# Nanobody mutations at the interface with an LTD domain-containing protein

The target is an LTD domain-containing protein.

Target sequence: MRIIAALINPEGHDYGLESVTLLNTTPDSLDLDDWAIVDKNKKRAYLSGSIGAGETLRITLSGKDVQLSNKGGIITLLDRKGLKVDGVSYTKKEASRSGWTMVF

Starting nanobody, numbered sequentially along the chain: QVKLQQSGGGLVQPGGSLRLSCAASESLNEYYLMGWYRQAPGNQRELVATITSRGRRLYADSVKGRFTISRDNAKNTVYLQMNNLEPGDTAVYYCNLLQLRGELPSPAYWGQGTQVTVSS

A model of the two together, with the target as the first chain:
Amino acid sequence: MRIIAALINPEGHDYGLESVTLLNTTPDSLDLDDWAIVDKNKKRAYLSGSIGAGETLRITLSGKDVQLSNKGGIITLLDRKGLKVDGVSYTKKEASRSGWTMVF
Amino acid sequence: QVKLQQSGGGLVQPGGSLRLSCAASESLNEYYLMGWYRQAPGNQRELVATITSRGRRLYADSVKGRFTISRDNAKNTVYLQMNNLEPGDTAVYYCNLLQLRGELPSPAYWGQGTQVTVSS
């Protein structure tokens, strides 16, 4: 499981919601129950559903728990045991473009 | 509509090497995830390798250390260098491009496939 993209500074499209796109690099379908996206402030957004082998999945964030800072930050992926599976970082400059998806 | 043309592949002995190419009909840009998948008869398609527009390379565990994905933006081409080939690498290899900007799931654009056969 890897973080491959994020919509950090959305505009009014998709109700202005931030999102994170995951890629399942394993040969197995994975159940995302109790997996979490974590922001730079250590807030967690818990995931659900599944992602097939080699597939991508866009996770739309509610904004109630995790908020992706437009001033730069870190995005971390935790498995159901709370272990870090992946982490990416971005700068303020990279987050400044409204409506643009950041690719890691 | 982007079109993908694959080349390379063929028959090789175990331990041999092959280089696969995938040429895109349009300029590759910062919004594409480029990848190689493979499918053997009777099996599910599996991820082999991906490269982002920023050059981050991701590999399946089964090929890590043996395969290298790369891109040449001047030629709009993605490559898969396959070294130390094993019989288990025998499959049809497909390149794809997934556009990451905008709404998902936009269908990935797929190459026509190329056969790789590793046989003694």
């Amino acid at each position: 499981m890897r973080i491959i993209a994020a919509l950090i500074n959305p505009e009014g499209h998709d109700y202005g919601l931030e999102s994170v796109t995951l890629l399942n690099t394993t040969p197995d379908s994975l159940d995302l129950d109790d997996w979490a996206i974590v922001d730079k402030n250590k807030k967690r957004a818990y995931l659900s559903g599944s992602i097939g082998a080699g597939e991508t999945l866009r996770i739309t964030l509610s904004g109630k728990d995790v908020q992706l800072s437009n001033k730069g930050g870190i995005i971390t992926l935790l498995d159901r045991k709370g272990l870090k599976v992946d982490g990416v970082s971005y700068t303020k400059k990279e987050a400044s473009r409204s409506g643009w998806t950041m690719v890691f | 509509q982007v079109k993908l043309q694959q080349s390379g592949g063929g028959l090789v002995q175990p331990g041999g090497s092959l280089r696969l190419s995938c040429a895109a009909s349009e300029s590759l840009n910062e919004y594409y995830l480029m990848g190689w998948y493979r499918q053997a008869p009777g099996n599910q398609r599996e991820l082999v390798a991906t490269i982002t527009s920023r050059g981050r390379r991701l590999y399946a565990d089964s090929v890590k250390g043996r395969f290298t994905i790369s891109r040449d933006n001047a030629k709009n081409t993605v490559y898969l260098q396959m070294n130390n080939l094993e019989p288990g690498d025998t499959a049809v290899y497909y390149c794809n491009l997934l556009q990451l900007r905008g709404e998902l799931p936009s269908p990935a654009y797929w190459g026509q496939g190329t056969q790789v056969t590793v046989s003694s």

All structures and binding effects described here are computational predictions that would need testing by experiment.

## L33I/R54Y

The binder's L33, in CDR1, grazes target I4 and T56, while R54, in CDR2, forms a salt bridge with target E94 and rests against M102. Mutating both is predicted to impair binding severely, and the starting design is kept. The variant cannot be placed reliably on the target. Tyrosine cannot supply the salt bridge, a plausible cause, although L33I may contribute.

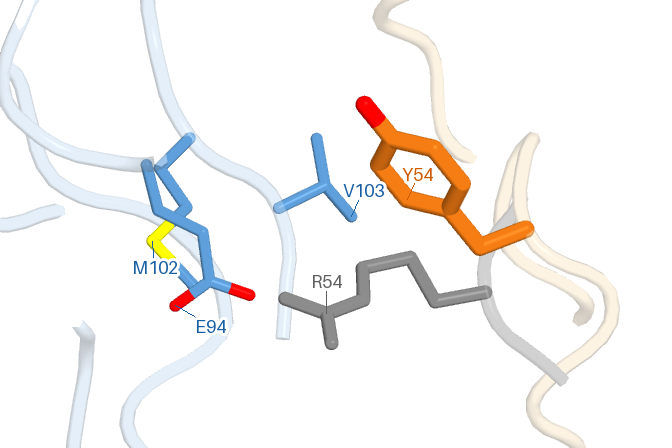
R54Y beside target E94, M102 and V103, with the old side chain in gray, the new in orange and target residues in blue. Throughout, dashed lines are the polar contacts of just the one model drawn; the text follows the consensus of the predictions, so the two can differ.

## L98Y/G102T

In the binder's CDR3, L98 lies against target T56, and G102 brushes target R58 and T101. This pair is predicted to impair binding and is dropped. Tyrosine still meets T56, and threonine gains contact with target L7 and a backbone hydrogen bond to R58, so the contacts do not explain the decline.

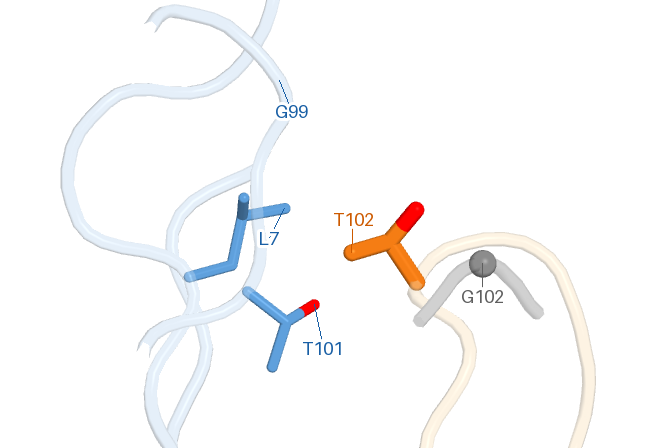
G102T with target L7, G99 and T101.

## E30K/G102P

This variant changes the binder's E30, in CDR1 and marginally touching target W100 and V103, along with G102, near target R58 and T101. The combination is predicted to impair binding, and neither mutation is retained. Lysine finds no lasting partner, and proline only skims target L7, G99 and T101. Binder R54 gains a hydrogen bond to the target's V103 backbone but leaves M102, while binder L47 and T52 lose target T25 and V103, respectively. A shifted fit may be responsible.

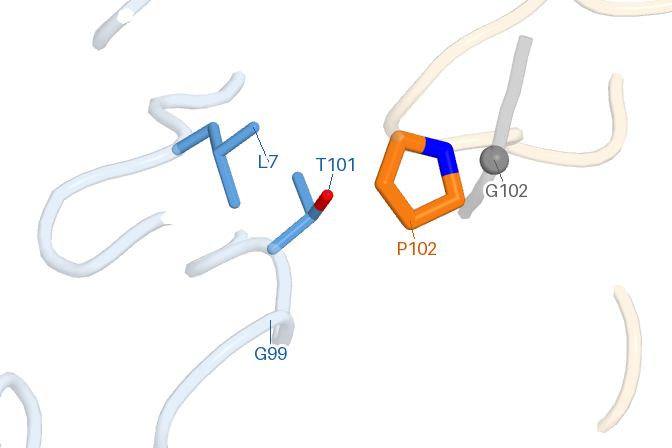
G102P near target L7, G99 and T101.

## T50S/L100K

The binder's T50, in CDR2, lightly touches target L23, and L100, in CDR3, sits against target V103. Replacing them is predicted to impair binding, so the starting design stands. Serine keeps the faint contact, but lysine makes no consistent one. A charged side chain probably suits this nonpolar patch poorly, though its effect is not separated from that of T50S.

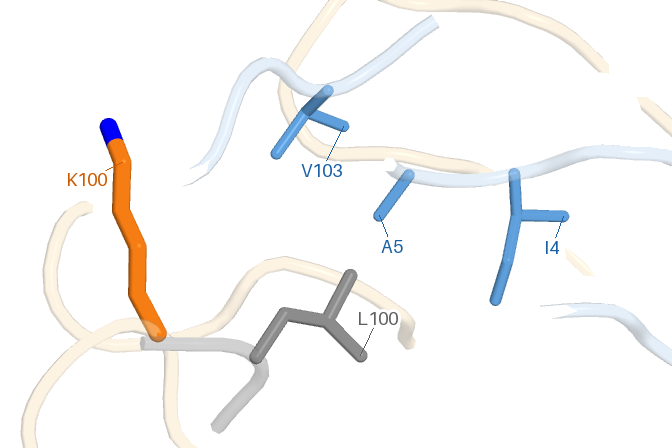
L100K with target I4, A5 and V103.

## E103I

E103, in the binder's CDR3, has only a glancing contact with target R58. Isoleucine here is predicted to leave binding essentially unchanged and is not adopted. Its backbone forms a hydrogen bond to R58, to no evident benefit, and the glutamate's charge appears dispensable.

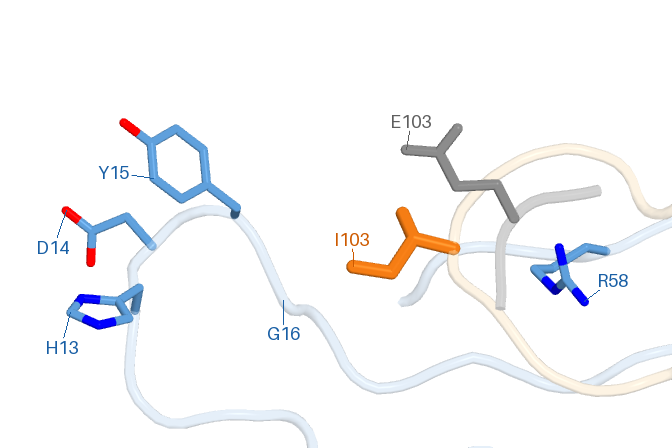
E103I among target H13, D14, Y15, G16 and R58.

## L33M/R54L

These mutations replace the binder's L33, close to target I4 and T56, and R54, which pairs with target E94 and touches M102. The variant is predicted to impair binding greatly and is discarded. No dependable complex emerges. As with L33I/R54Y, losing the positive charge opposite E94 is a likely cause, but both positions have again changed together.

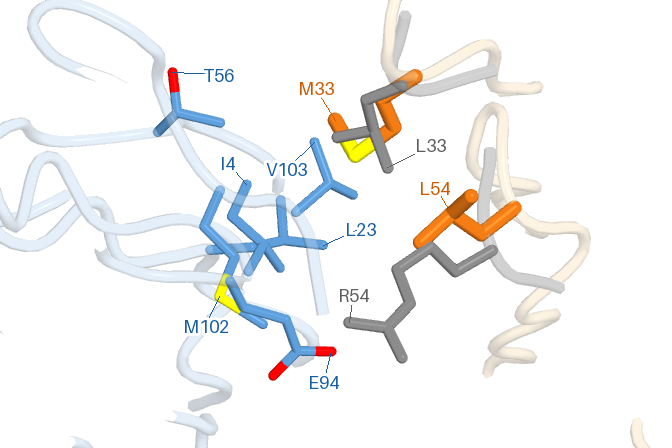
R54L and L33M with target I4, L23, T56, E94, M102 and V103.

## T52L/R54L

Here the binder's R54, the partner of target E94, changes with its CDR2 neighbor T52, which nestles against target V103 and F104. A large impairment of binding is predicted, and the pair is rejected. L52 contacts target I4 and F104, and binder L47 gains target L23, but L54 merely grazes M102 and V103. Every variant lacking R54 has fared badly, now even with L33 intact, which suggests that the salt bridge matters.

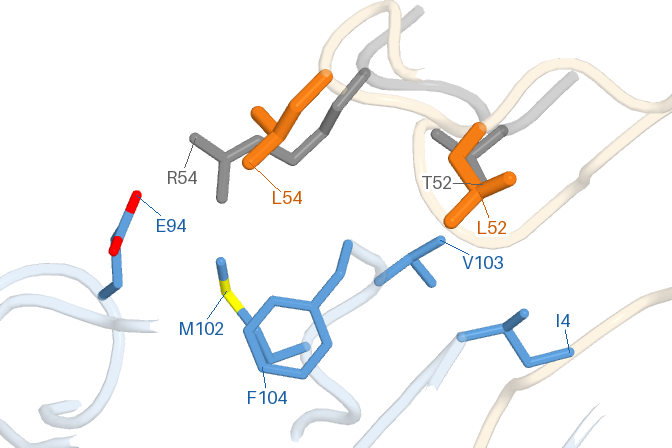
T52L and R54L beside target I4, E94, M102, V103 and F104.

## Y31H/R56F

The binder's Y31, in CDR1, skims target W100, T101 and V103. R56, in CDR2, forms a salt bridge with target D86, donates a hydrogen bond to the I3 backbone and lies against F104, despite the like charge of target R2 nearby. The double mutation is predicted to impair binding drastically and is set aside. The binding arrangement becomes uncertain. Phenylalanine can make neither polar interaction, making R56F the likelier cause.

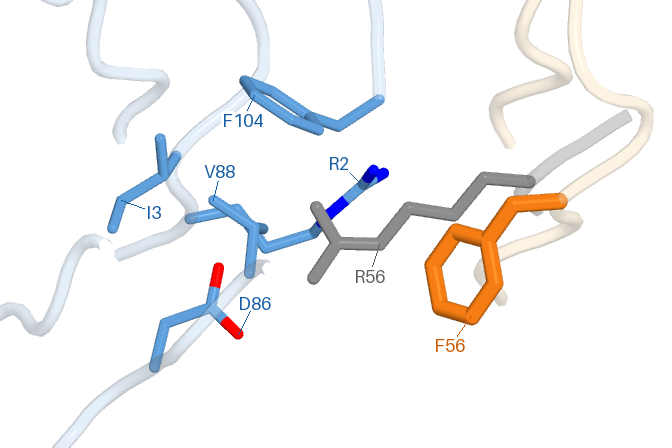
R56F with target R2, I3, D86, V88 and F104.

## L58I

L58, in the binder's CDR2, rests on target R2 and T25. Its replacement by isoleucine is predicted to improve binding, and this variant becomes the best design so far. I58 keeps R2 and exchanges T25 for target L23, although binder L98 loses target T56. Branching closer to the backbone seems to direct the side chain toward a more hydrophobic partner.

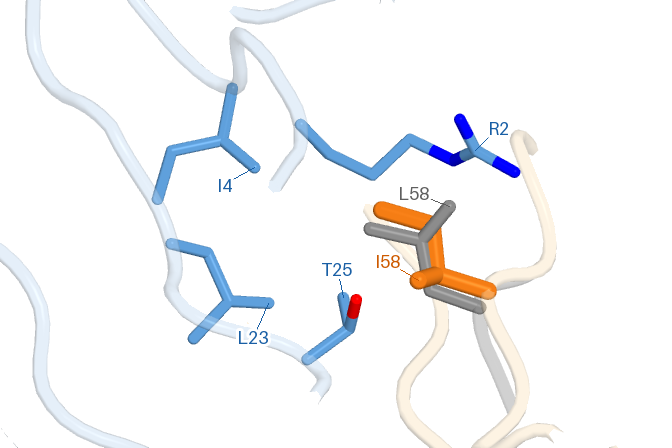
L58I against target R2, I4, L23 and T25.

## L100H

With I58 in place, the binder's L100 contacts target T101. Histidine at this position is predicted to impair binding, so leucine stays. H100 still touches T101, but binder I58 slips from target L23 back to T25. The more polar ring may disturb the fit across the interface.

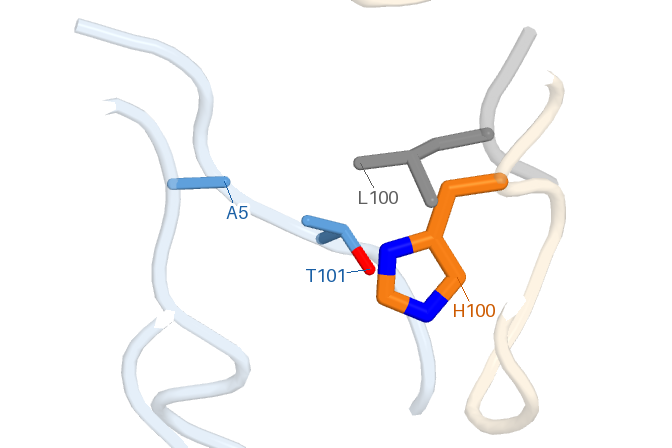
L100H near target A5 and T101.

## S53N

The binder's S53, in CDR2, makes slight contact with target V103. The mutation to asparagine is predicted to impair binding and is not kept. N53 and binder L100 now press against V103, and binder Y31 gains target W100. However, binder Y32 loses V103 and I58 loses target L23, so the larger side chain may displace more useful contacts than it creates.

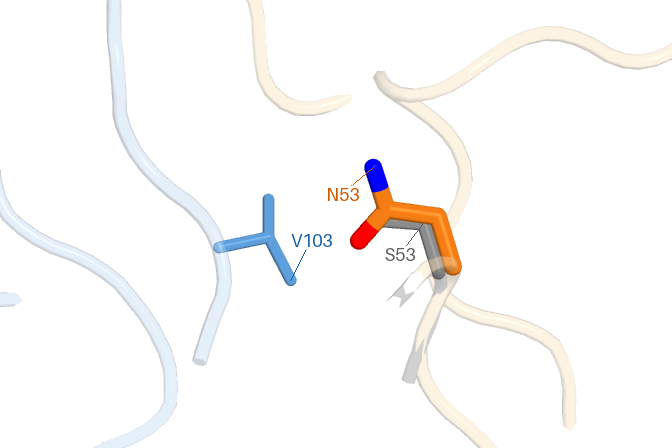
S53N beside target V103.

## N29S/G102P

N29, in the binder's CDR1, has no persistent target partner, while the backbone of G102 now forms a hydrogen bond with target T101. Together these mutations are predicted to improve binding, and both join L58I in the best design so far. S29 remains unengaged. P102 lies against target G99, its backbone accepts a hydrogen bond from target R58, and binder L98 regains target T56. Proline may stiffen CDR3 usefully, but given the result of E30K/G102P, any benefit depends on context or is outweighed by E30K.

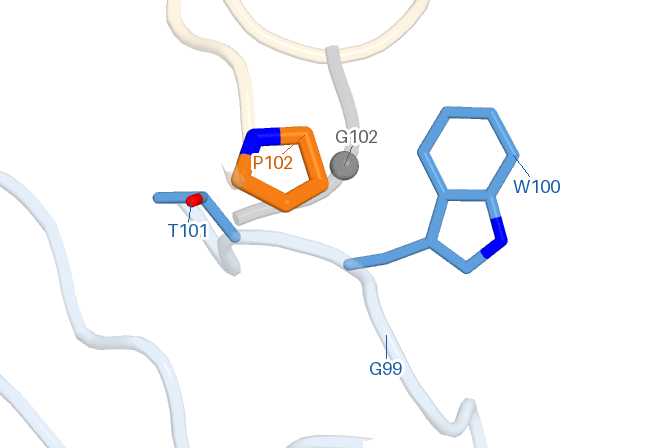
G102P with target G99, W100 and T101.

## Y31F/T52D

The binder's Y31 now forms a hydrogen bond with target R97 and spreads across W100, T101, M102 and V103, while binder T52 meets target V103 and F104. Changing both is predicted to impair binding sharply, and neither is carried forward. The variant has no trustworthy bound position. Phenylalanine lacks the hydrogen-bonding hydroxyl, and aspartate brings charge to a hydrophobic surface; either could be costly.

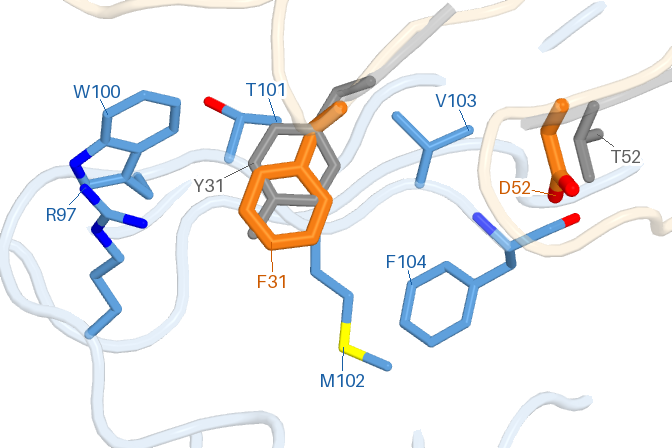
Y31F and T52D with target R97 and W100 through F104.

## Y31A/S106F

This variant replaces the binder's Y31, which spans target R97 and W100 through V103, and S106, a CDR3 residue with no regular target contact. It is predicted to improve binding and becomes the best design so far. A31 retains only T101, while F106 reaches target T21 and R58. Binder L100 trades side-chain contact with T101 for a backbone hydrogen bond and meets target I4, and binder L47 loses target L23. The added aromatic surface, a resettled CDR3 or both may explain the gain. Since the tyrosine is dispensable here, T52D looks the likelier problem in Y31F/T52D.

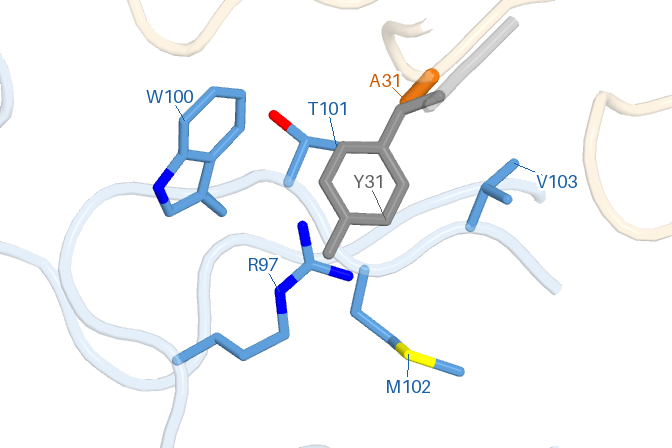
Y31A near target R97, W100, T101, M102 and V103.

## R56Y/F106L

The binder's R56 engages target D86, F104 and the I3 backbone near R2, and F106 covers target T21 and R58. The substitutions are predicted to impair binding heavily and are rejected. Y56 keeps only F104, L106 has no stable contact, and binder L33 loses target I4. Like charges on binder R56 and K64 no longer sit near R2, but that relief apparently cannot offset the lost polar bonds and aromatic contact.

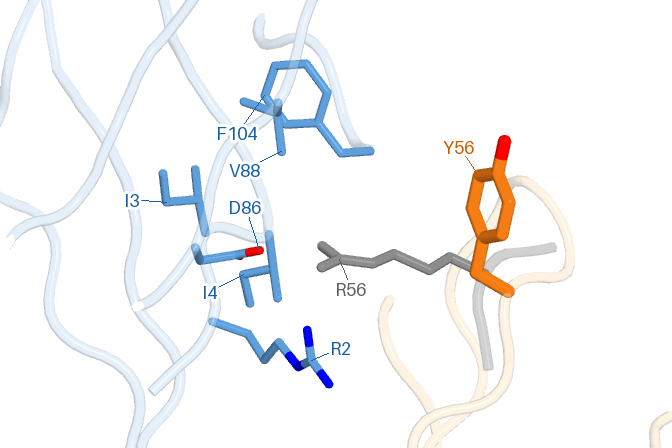
R56Y with target R2, I3, I4, D86, V88 and F104.

## E103I

In the best design so far, the binder's E103 still only brushes target R58. Little change in binding is predicted for isoleucine, and glutamate remains. I103 touches target D14 and Y15, and binder A31 gains target V103, but these additions seem too peripheral to matter.

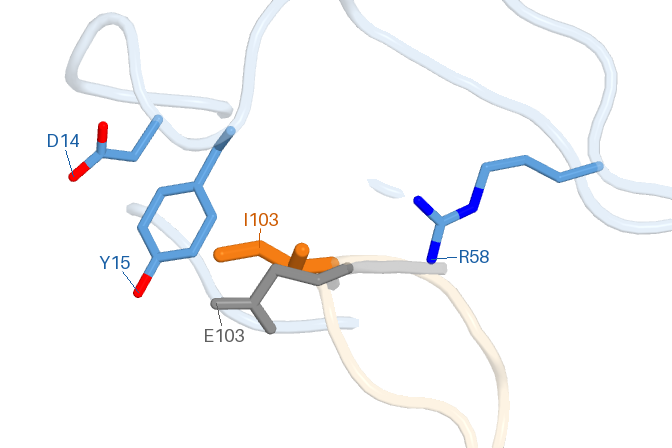
E103I beside target D14, Y15 and R58.

## A31P/E103I

The binder's A31 sits against target T101, and E103 grazes target R58. Mutating the two is predicted to have no appreciable effect on binding, so neither is adopted. P31 adds target W100, I103 meets target Y15, and binder I58 and P102 gain target R2 and L7, respectively. The contacts alone do not explain why no benefit follows.

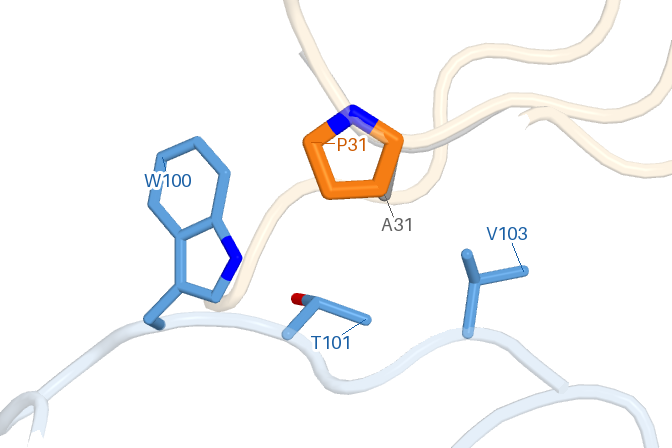
A31P with target W100, T101 and V103.

## A31P/Q99I

Here the binder's A31, touching target T101, changes alongside Q99, a CDR3 residue without a lasting target contact. Binding is predicted to stay about the same, and the variant is not retained. P31 meets target W100, T101 and V103, and binder P102 gains target L7 and H13, while I99 stays unengaged. Position 31 appears to tolerate proline without profiting from it.

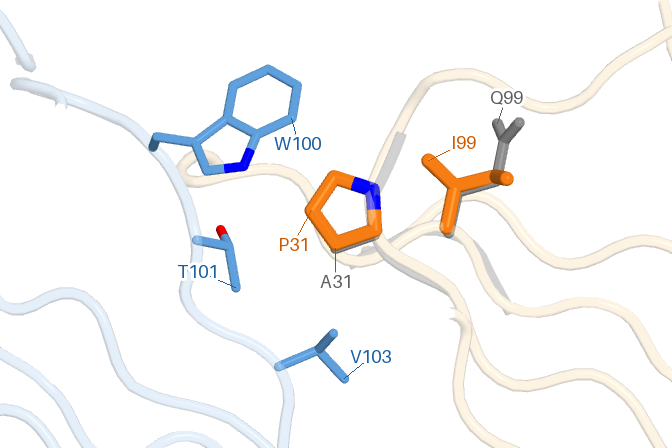
A31P and Q99I, shown with target W100, T101 and V103.

## L28I

The binder's L28, in CDR1, makes no sustained contact with the target. Isoleucine is predicted neither to improve nor to impair binding noticeably, and leucine is kept. Binder A31 gains target V103, but I28 itself stays clear of the interface, which probably explains the indifference.

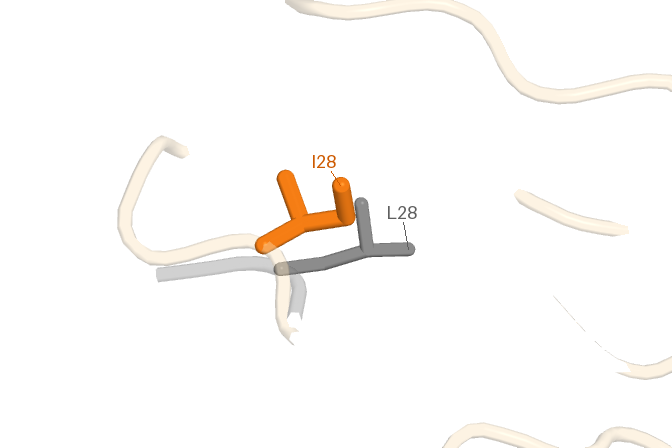
L28I, with no target residue near enough to be drawn.

## The resulting design and the target's preferences

The best design overall carries N29S/Y31A/L58I/G102P/S106F. It is predicted to bind far better than the starting nanobody, and its interface is modelled with confidence.

Final sequence: QVKLQQSGGGLVQPGGSLRLSCAASESLSEAYLMGWYRQAPGNQRELVATITSRGRRIYADSVKGRFTISRDNAKNTVYLQMNNLEPGDTAVYYCNLLQLRPELPFPAYWGQGTQVTVSS

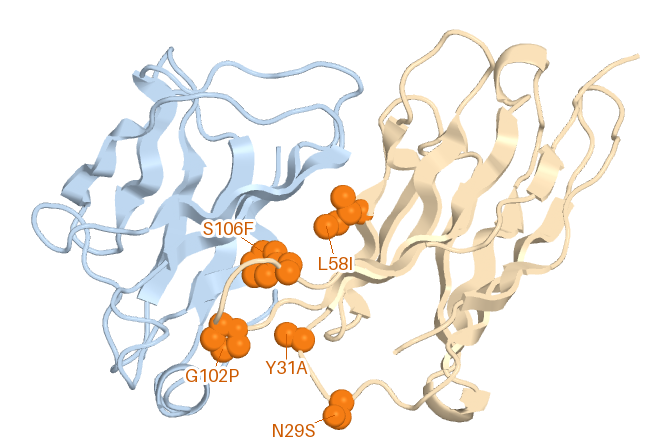
The final complex, with the target in pale blue, the binder in pale orange and side chains that differ from the start as orange spheres.

The predictions favor arginines at binder positions 54 and 56, pairing with target E94 and D86 and lying against the target's C-terminal M102, V103 and F104. Between them in sequence and space runs a compact CDR2 that appears to prefer small, uncharged residues on the approach to this surface, with threonine at 52 and serine at 53. Aromatic or aliphatic replacements for either arginine accompany large predicted losses, although none was tested alone.

The target's strands favor hydrophobic partners: isoleucine at binder position 58 against L23, leucines at 33 and 100 against I4, and leucine at 98 against T56. Binder P102, L104 and F106 gather around target R58, with F106 also covering T21, though the proline and phenylalanine each arrived with another mutation. In the framework, the binder's Y37 forms a hydrogen bond with the target's G54 backbone, and L47 rests on T25.

Binder position 31 accepts alanine or proline, and the changes tried at 28, 99 and 103 make little difference. The predictions argue against histidine at 100 and asparagine at 53 and, less directly, against lysine at 100 or a bulky or charged residue at 52. Above all, they favor keeping both salt bridges while refining the hydrophobic fit around them.